Interviewer: The site on this target, an OmpR/PhoB-type domain-containing protein from Dysgonomadaceae, sets a greasy helix beside strands rich in polar and charged groups. A binder has to cover the one while finding partners for the others.

The target sequence is: MLFAYLLTKKYGIRRNTIVRHRNGTWNIGYTFFNPVSGKLRCEEKTVSLPAQQLKIFQWLLEDENHRIEKIVLQETFWAGSFTGYNSMTGSINRLRNYLNEVGCDFTVSTEKGSDWYELVVKEK

The starting minibinder, 68 residues long, is: SPREARKAALAAEIERLKAEFKATFKRLEEVDASGMPEEEKKKEVDRLVAEAWKIIYRLYVAMDEYEN

Backbone model:
Amino acid sequence: MLFAYLLTKKYGIRRNTIVRHRNGTWNIGYTFFNPVSGKLRCEEKTVSLPAQQLKIFQWLLEDENHRIEKIVLQETFWAGSFTGYNSMTGSINRLRNYLNEVGCDFTVSTEKGSDWYELVVKEK
Amino acid sequence: SPREARKAALAAEIERLKAEFKATFKRLEEVDASGMPEEEKKKEVDRLVAEAWKIIYRLYVAMDEYEN
Repeated sequence: MLFAYLLTKKYGIRRNTIVRHRNGTWNIGYTFFNPVSGKLRCEEKTVSLPAQQLKIFQWLLEDENHRIEKIVLQETFWAGSFTGYNSMTGSINRLRNYLNEVGCDFTVSTEKGSDWYELVVKEK
Repeated sequence: SPREARKAALAAEIERLKAEFKATFKRLEEVDASGMPEEEKKKEVDRLVAEAWKIIYRLYVAMDEYEN
């Protein structure tokens, strides 16, 4: 069903817009996210986020700048782990793969030497 | 069974929400194409857009519940 697409195309949610709705669901461009169910939905595709990726994604969305400091993320989920950095990058890659699978226009970006992961619209 | 009754109720709610969205979107198109003064048109479009999004959010929640 293309209701969200029609509304967005004609009346103003853009591909690069993140909106939180009163009922706690989100538009991430054309993708709907229900944090209660952990489901992402875009057109005919649905993806369910596992618990860890769900928590990370909510954190990115709820942050004012849509980003997480890498040290804080690592300490939150992998405190004291010798392999915590690799676990963190693996978890972020899994989140990227889920977003890509549903066809979300956003991804989780970082730059070499950057302290942050950031939710950004993908380049065309 | 209770599970089957719940799924039937959710299916009916999903169809009702689809019809409600279609009616709201049709009204949006009518307002947008109207000769209404631009300031008044903008207010009514904004109101209907917000209403349409509320319907979509309820629809997706109901669909998630139906699928689980």

How do they meet?

Designer: All structures and binding effects here are computed, not measured. Binder helix 1 lies along the target's F3, L6, L7, K10 and Y11. Helix 2 shares that surface and continues toward target H21, F32, N34 and R41. Each variant is compared with the working design, the best so far.

Interviewer: What happens with E29Y and D64S?

Designer: The variant ranks lower. The binder's E29, in helix 1, forms a salt bridge with target K10, while D64, in helix 2, pairs with target R41 and hydrogen-bonds to N34 and S37. Removing both charges is a plausible cause, though no reliable pose emerges to show new contacts.

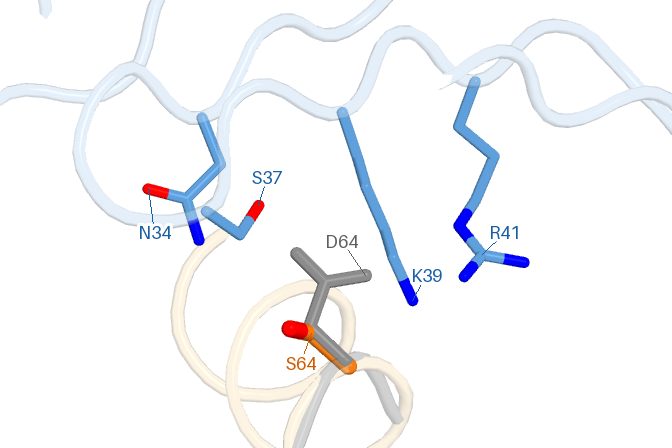
D64S laid onto the earlier pose near target N34, S37 and R41, with the old side chain gray, the new one orange and target residues blue. Dashes in these pictures mark polar contacts in a single prediction; the discussion ignores those that don't recur across predictions.

Interviewer: How about V49W, Y57S and N68A?

Designer: They are predicted to impair binding, and the binder's placement becomes uncertain. Tryptophan may crowd target Y11, where V49 rests, and serine probably cannot replace Y57's hydrogen bond to target H21 or its contact with N23 and F32. The binder's terminal N68 only grazes target K39.

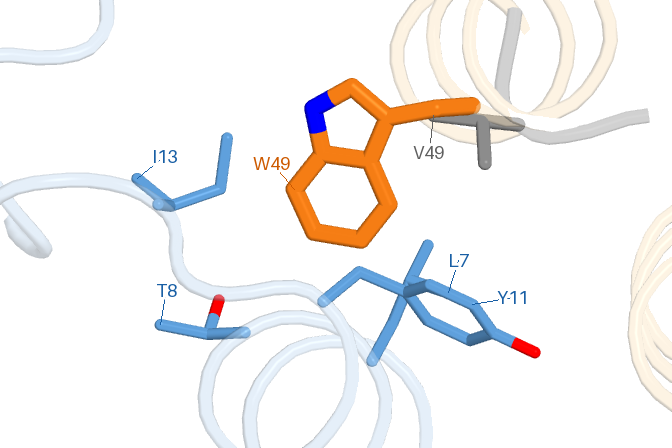
V49W beside target L7, Y11 and I13.

Interviewer: And F25H with D64M?

Designer: That pair underperforms in silico, with no dependable pose. Binder F25 covers target L6, L7 and Y11, a patch that the more polar histidine may suit less well. Methionine cannot supply D64's salt bridge to target R41, so either mutation could be responsible.

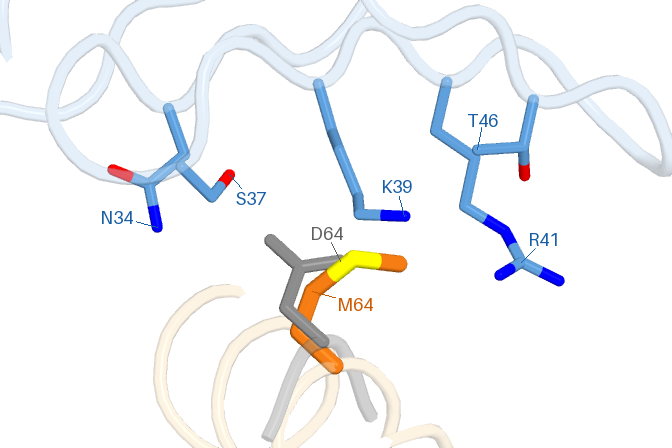
D64M near target N34, S37 and R41.

Interviewer: What do L28E and W53F do?

Designer: They are expected to reduce affinity. L28 in helix 1 leans on target Y11, and W53 in helix 2 spans target A4, L7, I13 and N27. The new arrangement is unresolved, but glutamate would put charge into a nonpolar contact, and phenylalanine would cover less surface.

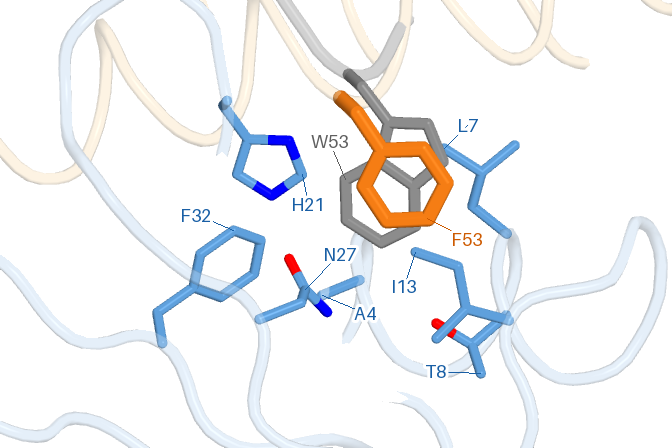
W53F laid onto the earlier pose, among target A4, L7, I13 and N27.

Interviewer: Where does E29F with Y60I land?

Designer: It ranks below the working design and has no trustworthy pose. Phenylalanine cannot reproduce E29's charge pairing with target K10. Y60 in helix 2 lies against target F32 and R41, both good partners for an aromatic ring, and the shorter isoleucine may not reach them.

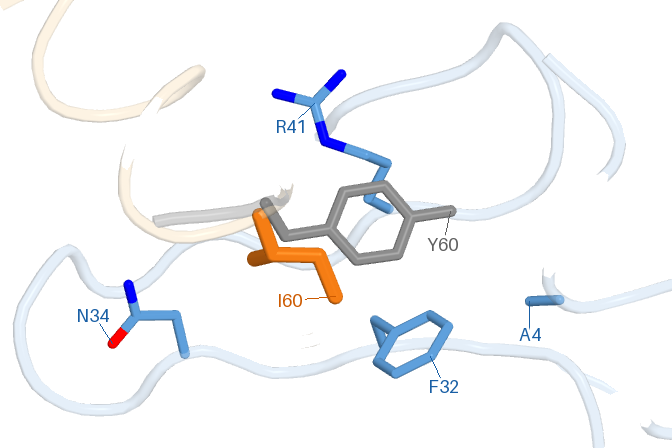
Y60I overlaid on the earlier pose, near target F32 and R41.

Interviewer: What about K18P and F21L, both in helix 1?

Designer: They are predicted to diminish binding. Originally K18 meets target M1 and F3, and F21 meets target F3 and L7. The variant cannot be placed reliably. Proline lacks the backbone hydrogen a helix needs and may distort it, while leucine gives up ring-to-ring contact.

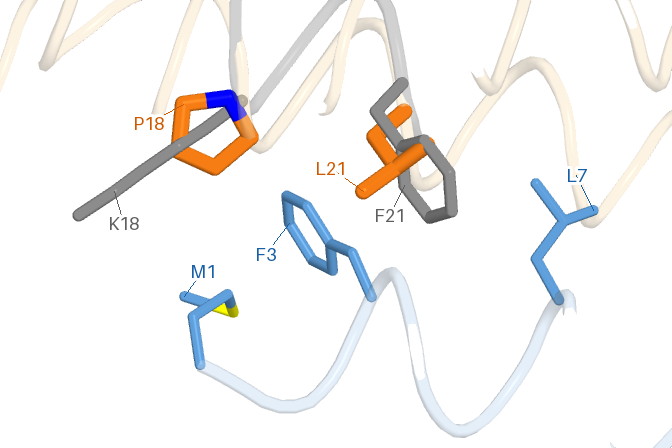
K18P and F21L laid onto the earlier pose, with target M1, F3 and L7.

Interviewer: How does F25K with W53R fare?

Designer: It underperforms in silico. Both original rings touch target L7, one from each binder helix. With no settled pose I can only infer a cause: burying positive charges on that hydrophobic surface should be costly, especially near target K10.

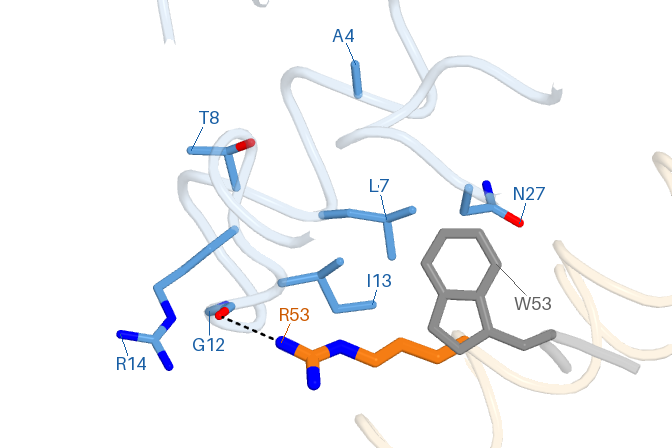
W53R among target L7, I13, R14 and N27.

Interviewer: And I56W with M63W, in helix 2?

Designer: The variant ranks lower, with its geometry left uncertain. I56 sits against target F3 and A4, where a bulky indole may not fit. M63 only brushes target R41 and has little contact to lose, though tryptophan could interfere there too.

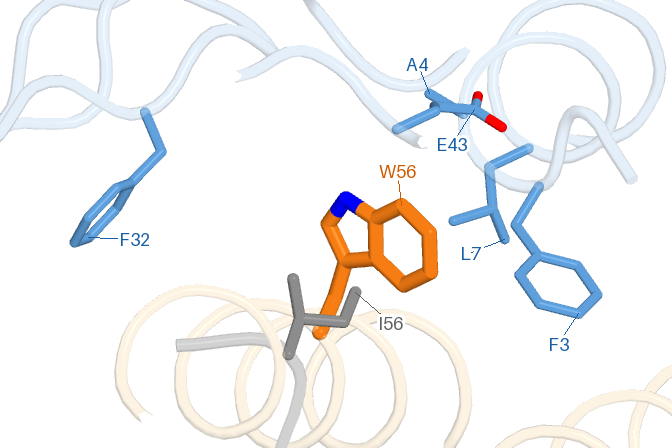
I56W near target F3, A4 and F32.

Interviewer: What comes of F25L, Y57F and D64K?

Designer: Together they are expected to reduce affinity, and no clear pose results. Leucine offers target L6, L7 and Y11 less surface than F25. Phenylalanine lacks Y57's hydroxyl for bonding to target H21, and lysine puts a like charge where D64 pairs with target R41. Any of these could contribute.

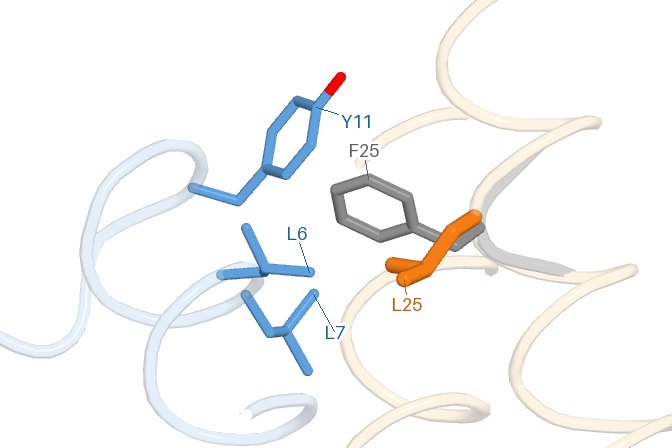
F25L overlaid on the earlier pose, beside target L6, L7 and Y11.

Interviewer: What about F21P, I56Y and L59F?

Designer: They are predicted to impair binding. All three original side chains touch target F3, and their replacements cannot be located with confidence. Proline may disrupt helix 1 and tyrosine may crowd target F3 and A4, so the result says little about L59F alone.

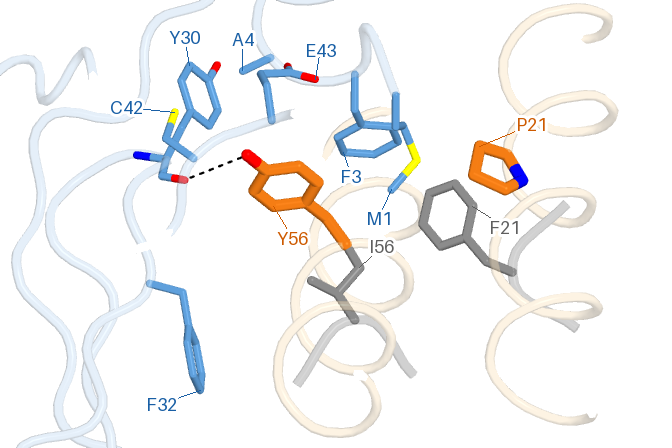
I56Y and F21P with target F3, A4 and F32.

Interviewer: How do A52Q and Y57R compare?

Designer: They rank lower and leave the binding mode undefined. A52 in helix 2 tucks against target L7, where glutamine may be too long or too polar. Arginine replaces the ring that Y57 presents to target H21, N23 and F32 with a flexible, charged chain that may fit less well.

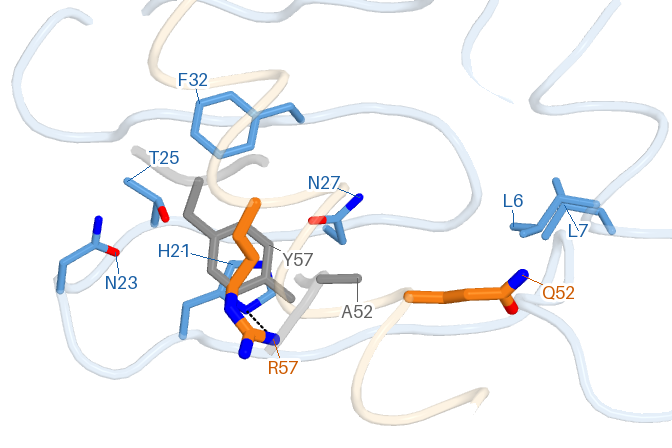
Y57R and A52Q near target L7, H21, N23 and F32.

Interviewer: And D32E with A52L?

Designer: That variant underperforms in silico, without a credible pose. D32 in helix 1 touches target Y11, and glutamate keeps its charge while adding length. Leucine adds bulk where A52 meets target L7. Both variants that enlarge alanine lose ground, which suggests limited room without proving it.

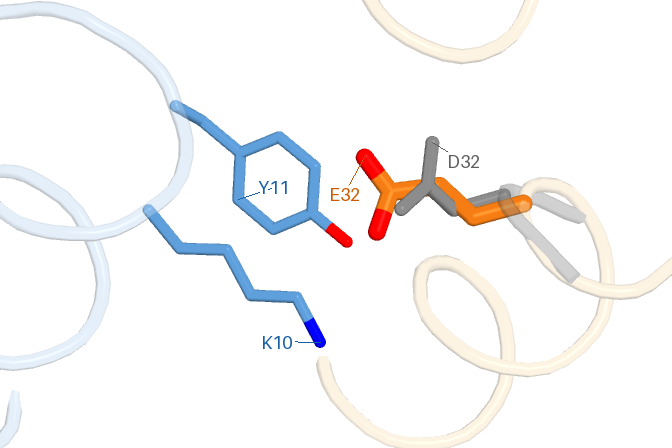
D32E laid onto the earlier pose, beside target K10 and Y11.

Interviewer: What does V49W do alongside I56M?

Designer: The pair is predicted to diminish binding. V49 contacts target Y11, and I56 contacts target F3 and A4, while the new contacts are unknown. Both replacements are hydrophobic, so I suspect that size and shape matter along this part of helix 2.

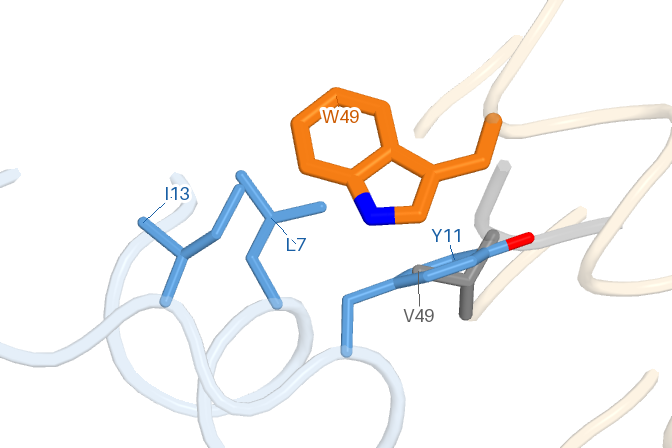
V49W with target L7, Y11 and I13.

Interviewer: How about K18Y, F21L and E29M?

Designer: They rank lower, so the starting sequence remains the working design. The mutations alter K18's contact with target M1 and F3, remove F21's ring from target F3 and L7, and erase the charge facing target K10. No firm pose helps to separate these effects.

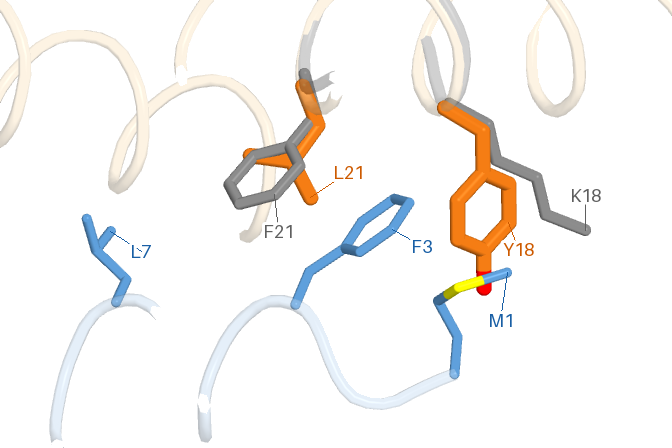
K18Y and F21L overlaid on the earlier pose, near target M1, F3 and L7.

Interviewer: What happens with V61I and M63Q?

Designer: This variant outperforms the working design in silico by a wide margin, and both mutations carry forward. In helix 2, V61 only skims target N23 and N34, whereas I61 settles against target H21. Position 63 stays peripheral, trading a faint contact with target R41 for one with M1.

Elsewhere, binder W53 gains target R14, and Y57 gains target V19 and N27, although Y60 loses target R41 and E67 loses its salt bridge to target K39. Isoleucine's extra carbon may seat the helix better on the strands, but neither mutation is isolated.

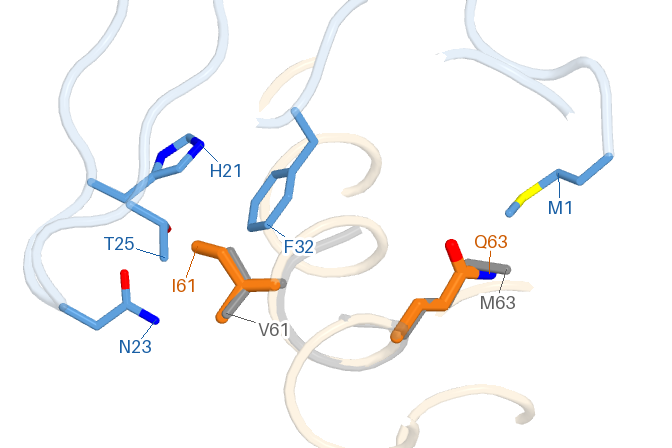
V61I and M63Q, with the old binder laid onto the new pose, near target M1, H21 and N23.

Interviewer: From there, what do F21L, F25L and D64L do?

Designer: They are expected to reduce affinity sharply and are not kept. In the working design, F21 touches target F3, and F25 covers target L6, L7 and Y11. D64 lies against target F32, hydrogen-bonds to N34 and pairs with R41. The variant has no reliable pose, perhaps because leucines replace neither the rings nor the polar bonds.

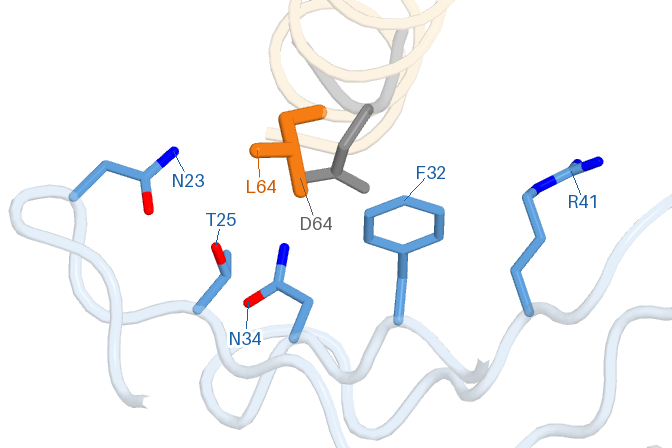
D64L near target F32, N34 and R41.

Interviewer: And F25I with L59F?

Designer: They are predicted to improve binding, and both join the working design. I25 only grazes target L7 and Y11, where F25 made fuller contact. In helix 2, F59 rests on target F3, whereas L59 touched both M1 and F3. Binder F21 gains target L6, and W53 gains target R15 and G29. Meanwhile K18 loses target F3, and target Y11 loses its contact with binder V45 and its hydrogen bond with D32.

Aromatic pairing at position 59 and a resettled interface may outweigh those losses. Both positions also changed in losing variants, a reminder that a combined result is no verdict on each part.

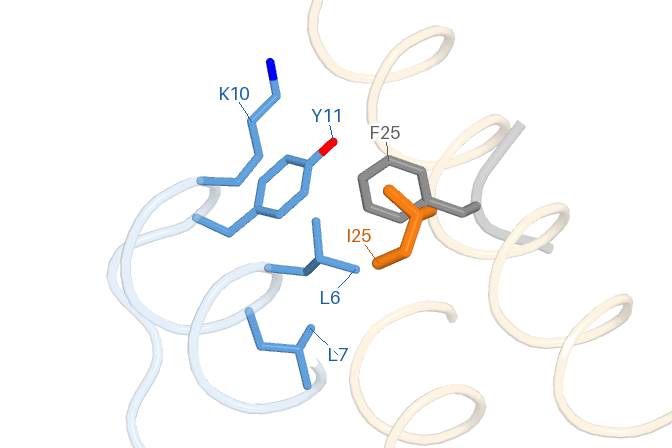
F25I beside target L6, L7 and Y11.

Interviewer: What about D32E, P37S and E67D?

Designer: The variant ranks higher and becomes the working design. E32 touches target Y11 more lightly than D32 did. Binder position 37, in a loop, has no steady target contact as either proline or serine. D67 in helix 2 keeps the salt bridge to target R41 on a shorter side chain. These contacts do not explain the gain.

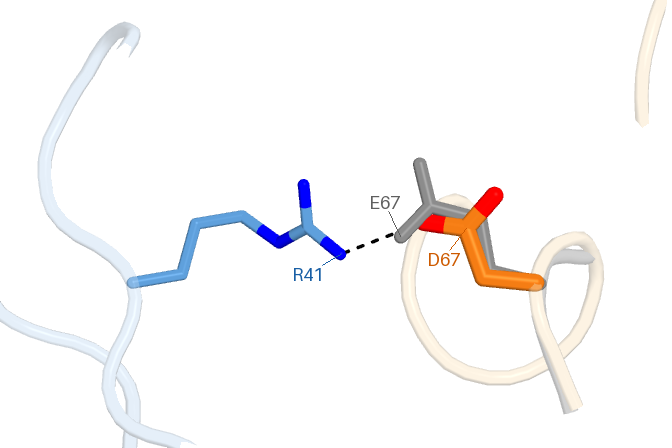
E67D with target R41.

Interviewer: How do K18Y and V49S fare?

Designer: They are predicted to impair binding and are dropped. K18 rests on target M1, whereas Y18 only brushes target L2 and F3, and binder F21 also loses M1. S49 keeps valine's contact with target I13, though a hydroxyl suits that greasy partner less well. Either change may account for the decline.

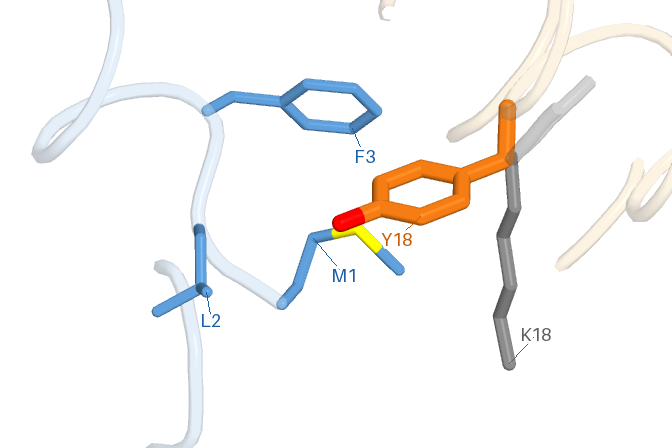
K18Y near target M1, L2 and F3.

Interviewer: Which design is best overall?

Designer: The one carrying F25I, D32E, P37S, L59F, V61I, M63Q and E67D. It ranks far higher than the start, and its interface is predicted with confidence.

Its sequence is: SPREARKAALAAEIERLKAEFKATIKRLEEVEASGMSEEEKKKEVDRLVAEAWKIIYRFYIAQDEYDN

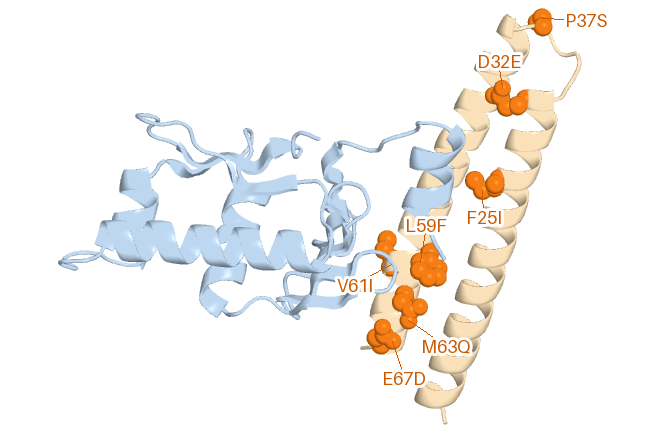
The whole final complex, with the target pale blue, the binder pale orange and side chains that differ from the start as orange spheres.

Interviewer: So what does this target want from a binder?

Designer: The predictions favor well-fitted hydrophobic cover for the target helix. Binder F21, I56, F59 and Y60 surround target F3. I25 meets target L6, L28 meets Y11, compact V49 meets I13, and small A52 meets L7. The broad ring of binder W53 reaches from target L7 to R15, G29 and Y30.

On the strands, they favor rings that can also hydrogen-bond. Binder Y57 bonds to target R15 and lies against V19, H21 and N27, with aliphatic I61 also touching H21. Y60 contacts target F32 and R41 and bonds to the backbone of Y30 and E43. Acidic side chains suit the edges: binder E29 pairs with target K10, D64 hydrogen-bonds to target N34, and D67 pairs with target R41, which Q63 also touches.

The predictions disfavor variants that put proline in helix 1, add charge to the hydrophobic patch, enlarge positions 49, 52 or 56, or remove the acids at 29 and 64 or the rings at 21, 53, 57 and 60. Since every variant combines mutations, each of these preferences remains an inference.